Biochemist: The target is 4a-hydroxytetrahydrobiopterin dehydratase from a Myxococcales bacterium, and the site is a largely hydrophobic helix face beside an exposed strand.

Target: MLRPPRLDAEVVSAWLATHPGWERDAGPAEGLVRAYSFADFASALAFVVRVGLFAERTDHHPELALRWGLATVRFSTHEPPGLTQLDFDGAEAADAAYRA

Starting binder, 86 residues: NRKGLPPMRFDEAHDLIMRTARENGIRIEGVDIYPDYERGVSVEKIQLATEADAKLFYEKAKPSPHVVESKDGPTEVEILLNPNAQ

A model of the two together, with the target as the first chain:
């Protein structure tokens, strides 16, 4: 099986320290969540499209919520339950999509 | 190998959403996107201001078989995506 292993808490804490704006949340599957601000709905939509296309290429799909001037991105891994490198990679891609 | 729906790509879904809203004067209040493991699809849930807007959106977008009414509420419309293109 080529699924990445669950990350240790120390690794997650170190990553969060270098990625301000991202937070852990609890749930059936632990997640990384960030909200991004935009001037309007169209800018937030363009961002969501870029993240969604990345998720299609990598087959690791976040939860996305789009509102006026705001987009929320949540990455999580269900198998195994807990954060993995795929969640870090997704979060990095979302940050990159925001700066584009 | 399909489960009843032809594939729809993410960018195609967003083009459909924006075209439908623009051409019919419908304001989109929000969009929630998440995987639905029971159906084996990604769901794009479109939040609209009123039941009338949701019905109009559905009527104008429904030539696509991916567009369904939401069981979660009368102001919502769902678009079902296949994560992988065929």
């Amino acid at each position: 099986m080529l699924r990445p292993p669950r990350l240790d808490a120390e690794v997650v804490s170190a990553w969060l320290a270098t990625h301000p704006g991202w937070e852990r949340d609890a749930g059936p599957a632990e997640g990384l969540v960030r909200a991004y601000s935009f001037a309007d709905f169209a800018s937030a939509l363009a961002f969501v499209v870029r993240v969604g296309l990345f998720a299609e290429r990598t087959d690791h799909h976040p939860e996305l919520a789009l509102r006026w001037g705001l987009a929320t991105v949540r990455f999580s891994t269900h198998e195994p339950p807990g954060l993995t490198q795929l969640d870090f990679d997704g979060a990095e891609a979302a940050d990159a999509a925001y700066r584009a | 190998n399909r489960k009843g729906l032809p594939p729809m790509r993410f960018d195609e879904a967003h083009d459909l959403i924006m075209r439908t809203a623009r051409e019919n004067g419908i304001r989109i209040e929000g969009v929630d996107i998440y995987p639905d493991y029971e159906r084996g699809v990604s769901v794009e849930k479109i939040q609209l201001a009123t039941e009338a807007d949701a019905k109009l959106f559905y009527e104008k977008a429904k030539p696509s078989p991916h567009v369904v009414e939401s069981k979660d509420g009368p102001t919502e419309v769902e678009i079902l995506l296949n994560p992988n293109a065929q």

Structural biologist: The binder lays its first helix against that face and pairs its first strand with the target's. Every structure and outcome here is computed, with no lab measurement behind it. The parent is always the best design so far.

Biochemist: Take I28P with N84D, both in binder loops. Ile28 rests on target Phe41, while Asn84 grazes target Asp59. Would these changes mature affinity?

Structural biologist: No, they erode predicted affinity. Pro28 hardly reaches Phe41, and Asp84 has no stable contact. Proline may also constrain the loop awkwardly.

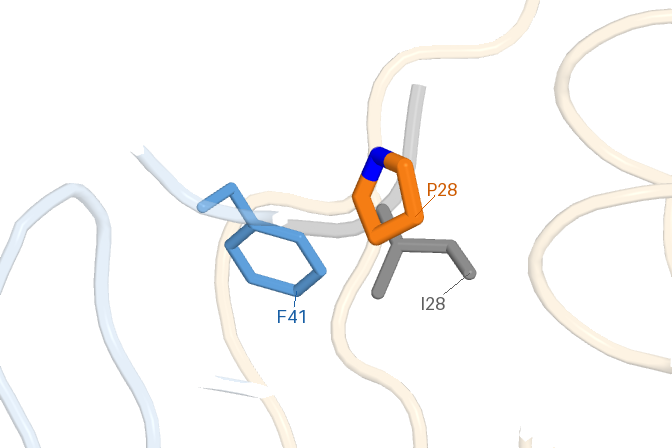
I28P near target Phe41, with the old side chain gray, the new one orange and target residues blue. These views use one predicted model apiece and draw its polar contacts as dashes; the text goes by what most predictions agree on, which may be fewer bonds.

Biochemist: In the first strand, Asp32 forms a salt bridge with target Arg67, and Ile33 packs and backbone-pairs with target Leu64. Does D32V with I33W gain or lose affinity?

Structural biologist: It loses heavily in the prediction, leaving no reliable pose. Valine cannot form that bridge, and tryptophan may crowd the paired strands.

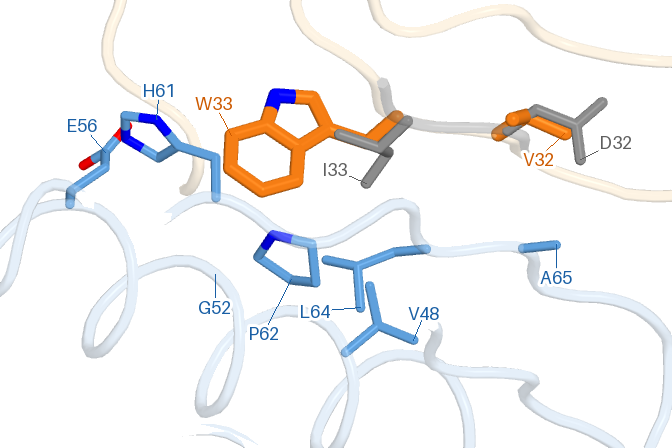
D32V and I33W with target residues including Glu56, His61, Leu64 and Ala65.

Biochemist: I28A trims the side chain on target Phe41, and P83Y changes a loop residue with no lasting contact. Would binding remain the same?

Structural biologist: Yes, roughly, as modelled. Ala28 nearly lets go of Phe41, Tyr83 meets target His61, and binder Phe10 leaves target Leu53. Either Ile28's packing is dispensable or tyrosine compensates.

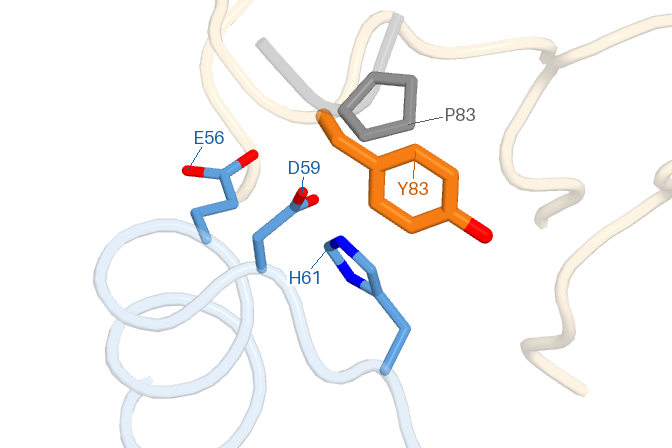
P83Y with target Glu56, Asp59 and His61.

Biochemist: Phe10, in the first helix, covers target Val48, Val49, Gly52 and Leu53, and its backbone hydrogen-bonds to Glu56. Ile33 lies on target Leu64. Is F10M with I33E affinity-maturing?

Structural biologist: No, predicted affinity falls. Met10 retains only Gly52. Glu33 keeps both Leu64 interactions but puts charge beside a hydrophobic side chain. Either could be costly.

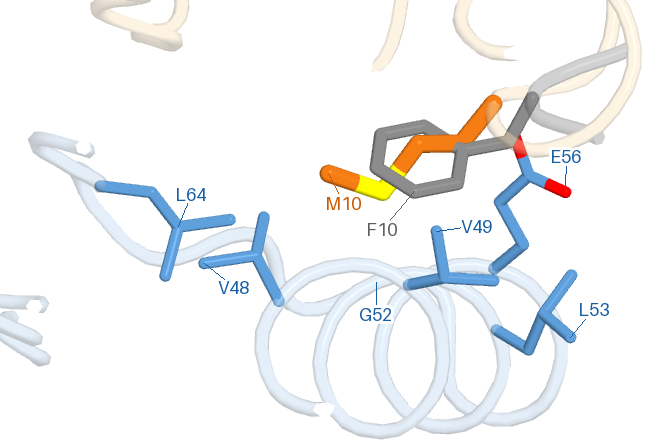
F10M with target Val48, Val49, Gly52, Leu53, Glu56 and Leu64.

Biochemist: D32I replaces target Arg67's partner, and S42H changes a second-strand serine that skims target His61. Gain or loss?

Structural biologist: A large predicted loss. His42 packs against His61, but Ile32 merely brushes the target strand, and Phe10 loses target Val48, Val49 and its Glu56 hydrogen bond. Without the bridge, the binder may sit differently.

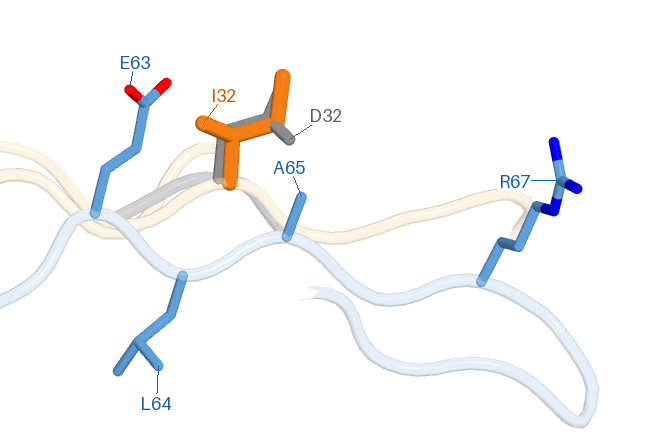
D32I with target Glu63, Leu64, Ala65 and Arg67.

Biochemist: With D32N and S42D at those same positions, facing target Arg67 and His61, would binding hold steady?

Structural biologist: No, it is expected to decrease. Asp42 packs and hydrogen-bonds with His61, yet Asn32 only grazes Arg67. Asparagine has aspartate's shape without its charge, so charge probably matters.

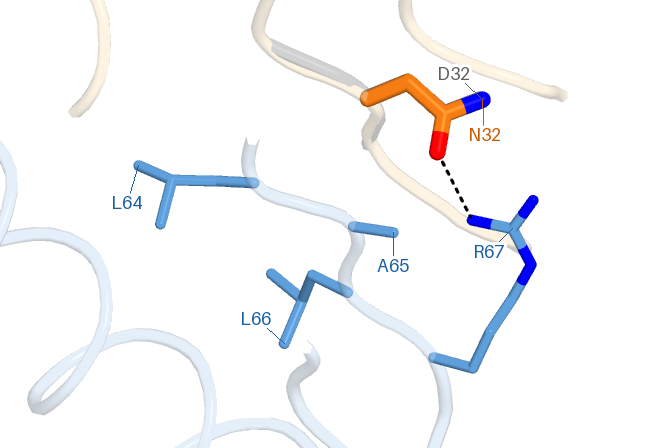
D32N with target Leu64, Ala65, Leu66 and Arg67.

Biochemist: F10Y adds a hydroxyl to the ring on the target helix. V31A shortens a strand residue that packs and backbone-pairs with target Leu66. Do they mature affinity?

Structural biologist: No, predicted affinity stays flat. Tyr10 trades target Val48, Val49 and Leu53 for Glu56 packing and a hydrogen bond to His61. Ala31 keeps its Leu66 interactions and adds a backbone bond to target Arg67. Gains and losses may cancel.

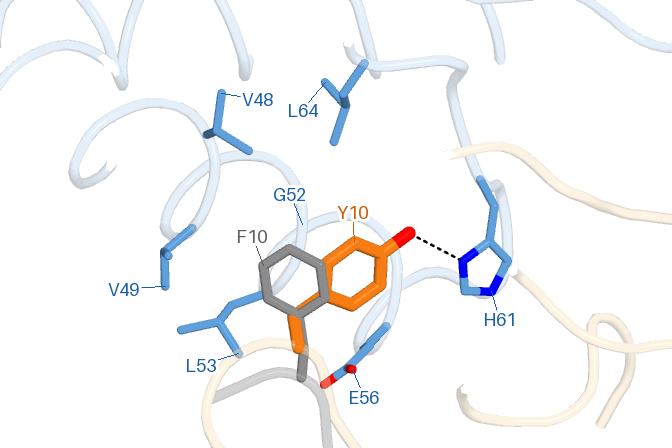
F10Y with target residues including Val48, Val49, Gly52, Glu56 and His61.

Biochemist: Now D32S, at the bridge to target Arg67, with Y34M, where tyrosine lightly touches target Pro62 and Glu63. Does affinity rise or fall?

Structural biologist: It falls sharply in the model, and no dependable pose emerges. I suspect the missing charge, though Met34 may contribute.

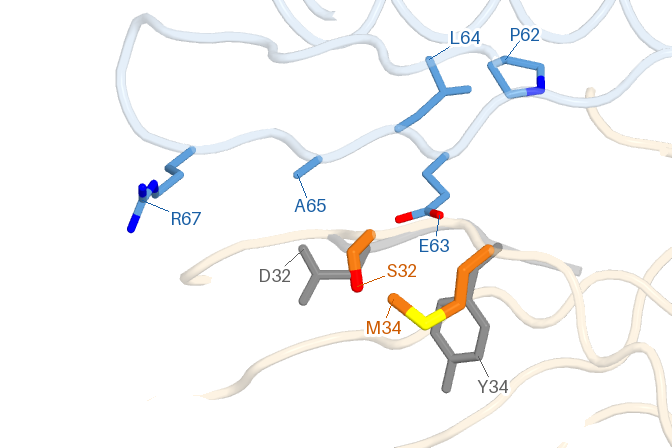
D32S and Y34M with target Pro62, Glu63, Leu64, Ala65 and Arg67.

Biochemist: D32E lengthens the acid facing target Arg67, and N84S changes the residue grazing target Asp59. Would binding stay the same?

Structural biologist: No, it is predicted to weaken. Ser84 still grazes Asp59, but Glu32 makes no bridge, and Phe10 loses target Val48 and its Glu56 hydrogen bond. Reach apparently matters alongside charge.

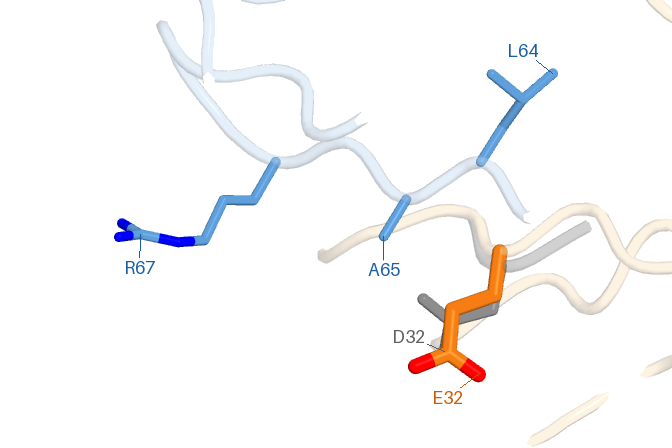
D32E with target Leu64, Ala65 and Arg67.

Biochemist: His14, in the first helix, sits on target Leu45 and Val49, while loop residue Thr75 has no stable contact. Would H14M with T75I mature affinity?

Structural biologist: Yes, predicted affinity rises greatly, and this design becomes the parent. Met14 packs on Val49, Ile75 stays clear, and binder Asp11 takes over target Leu53 from Phe10. Flexible, nonpolar methionine plausibly suits this greasy patch better than histidine.

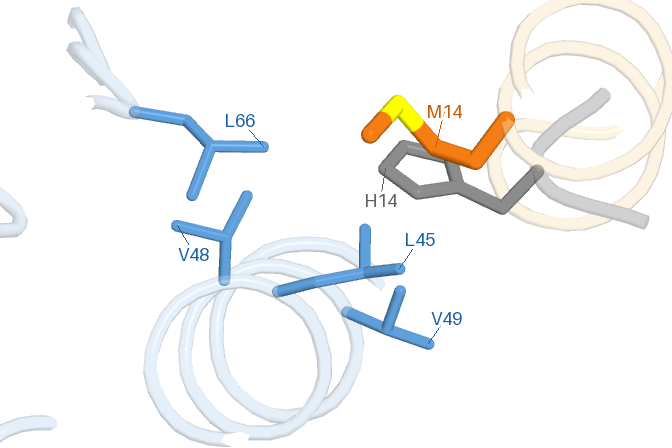
H14M with target Leu45, Val48, Val49 and Leu66.

Biochemist: Phe10 now covers target Val48, Val49, Gly52 and Glu56, and Val31 pairs with target Leu66. Does F10P with V31L gain or lose?

Structural biologist: It loses a great deal of predicted affinity. Leu31 preserves the pairing, but Pro10 touches only Glu56. Met14 picks up target Leu45, while binder Met18 leaves target Phe41. Removing the ring is the likelier cause.

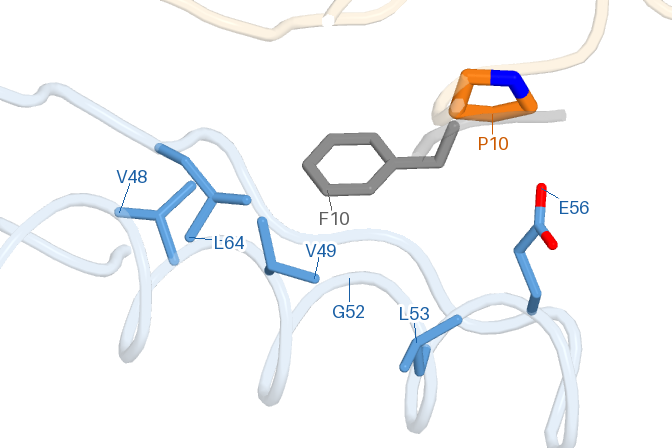
F10P with target Val48, Val49, Gly52, Leu53, Glu56 and Leu64.

Biochemist: In the first strand, Gly30 skims target Leu66 and Arg67, and Pro35 skims target Pro62 and Glu63. Would G30E with P35D leave binding unchanged?

Structural biologist: Yes, approximately, by prediction. Glu30 bridges to Arg67, and Asp35 packs and hydrogen-bonds with target His61. However, Asp32 loses its bridge, Phe10 its packing on target Glu56, and Tyr34 its packing on Glu63. The new contacts seem to substitute for old ones.

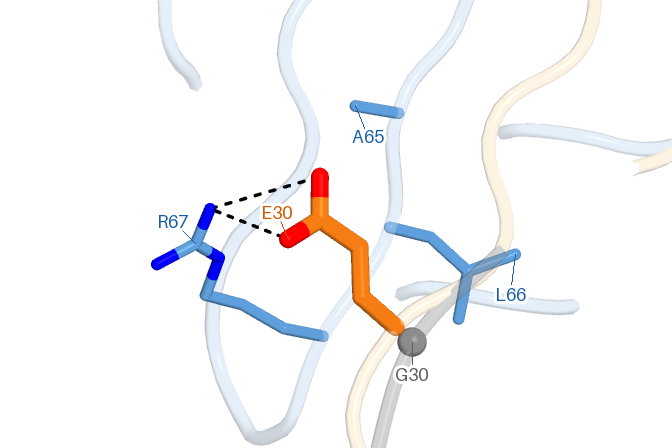
G30E with target Ala65, Leu66 and Arg67.

Biochemist: G25N and I75T change loop residues without lasting target contacts. Are they affinity-maturing?

Structural biologist: No, computed affinity stays level, and neither new residue engages the target. Since restoring Thr75 appears harmless, Met14 probably supplied the earlier gain.

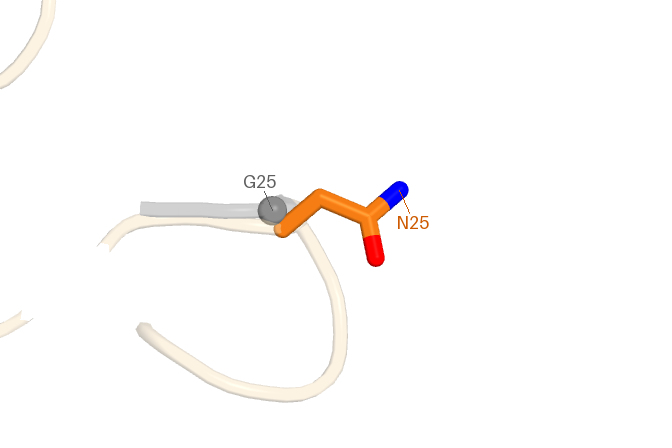
G25N, with no target residue near enough to draw.

Biochemist: Met18, in the first helix, lies on target Phe41 and Leu45, and Asn84 now brushes target His61. Does M18F with N84D gain or lose?

Structural biologist: Neither; predicted affinity is about unchanged. Phe18 keeps both partners, though Phe10 loses target Val48 and Met14 loses target Val49. Asp84 makes no stable contact and seems tolerated, which points toward Pro28 in the first design.

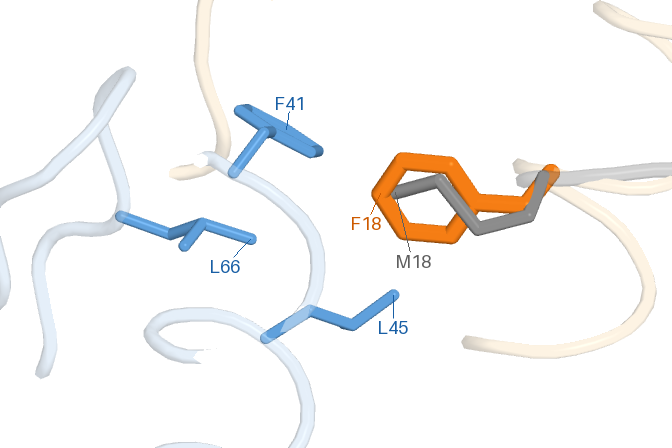
M18F with target Phe41, Leu45 and Leu66.

Biochemist: F10W enlarges the ring on the target helix, and M18E changes the residue on target Phe41 and Leu45. Would binding remain the same?

Structural biologist: No, it drops steeply in the prediction. Trp10 keeps its packing partners and adds target Leu64, but Glu18 loses Phe41, and binder Tyr37 leaves target His78. Charge on a hydrophobic patch is a plausible cause, though tryptophan's bulk could be too.

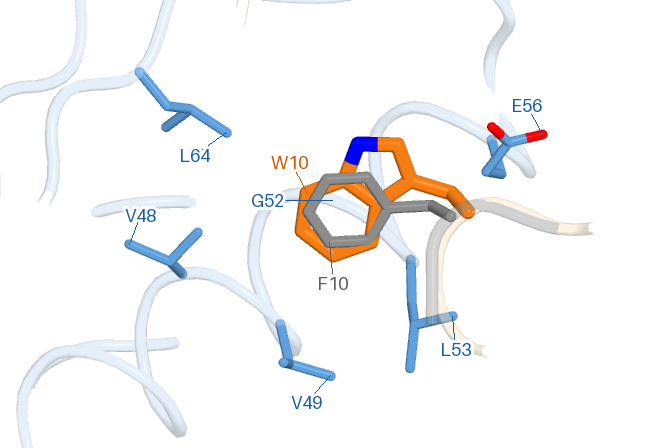
F10W with target Val48, Val49, Gly52, Leu53, Glu56 and Leu64.

Biochemist: Glu44 and Glu76, in the second and third strands, have no persistent target contact. Would E44F with E76F mature affinity?

Structural biologist: Yes, predicted affinity improves, making this the parent. Neither phenylalanine settles on the target, but Phe10 gains target Leu64, and Met14 gains target Leu45 and Leu66. The effect looks indirect, and the contacts don't reveal how it arises.

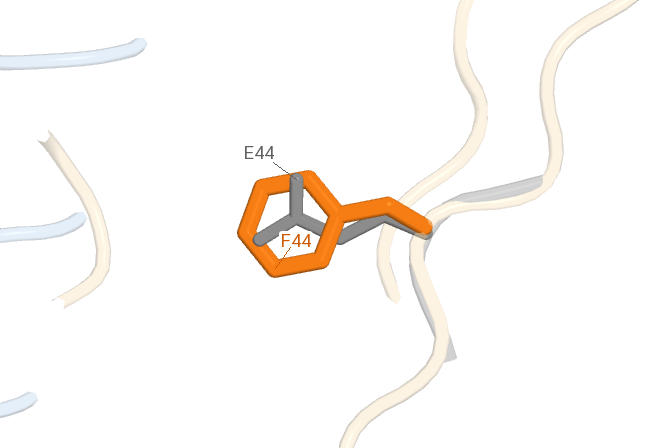
E44F, with no target residue near enough to draw.

Biochemist: Which design is best overall?

Structural biologist: That one, carrying H14M, E44F, T75I and E76F. It has a confidently modelled interface and is predicted to bind far better than the start.

Final binder: NRKGLPPMRFDEAMDLIMRTARENGIRIEGVDIYPDYERGVSVFKIQLATEADAKLFYEKAKPSPHVVESKDGPIFVEILLNPNAQ

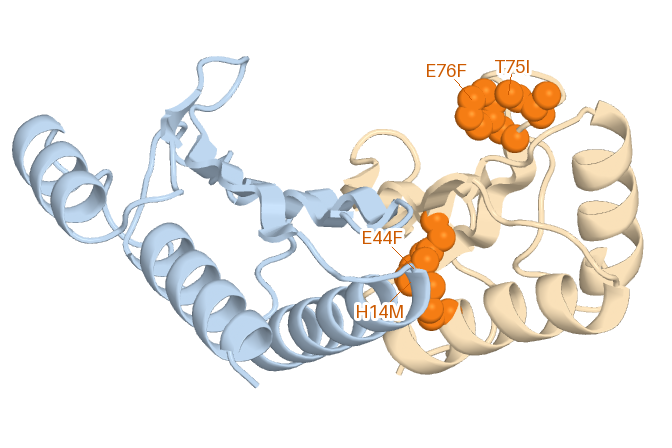
The final complex, with the target pale blue, the binder pale orange and side chains that differ from the start as orange spheres.

Biochemist: So what does this target want from a binder?

Structural biologist: The predictions favor hydrophobic side chains along the binder's first helix: phenylalanine or perhaps tyrosine at 10, methionine at 14, and methionine or phenylalanine at 18. These cover the target helix from Phe41 to Glu56. Alongside, nonpolar residues at binder 31 and 33 backbone-pair with target Leu66 and Leu64, and Asp32 bridges to target Arg67. Phenylalanines at binder 44 and 76 help as a pair, apparently indirectly.

They disfavor replacing Asp32, even with glutamate, as well as losing the ring at 10, acids at 18 or 33, and proline at 28. Each of those came with a second change, so individual blame remains an inference.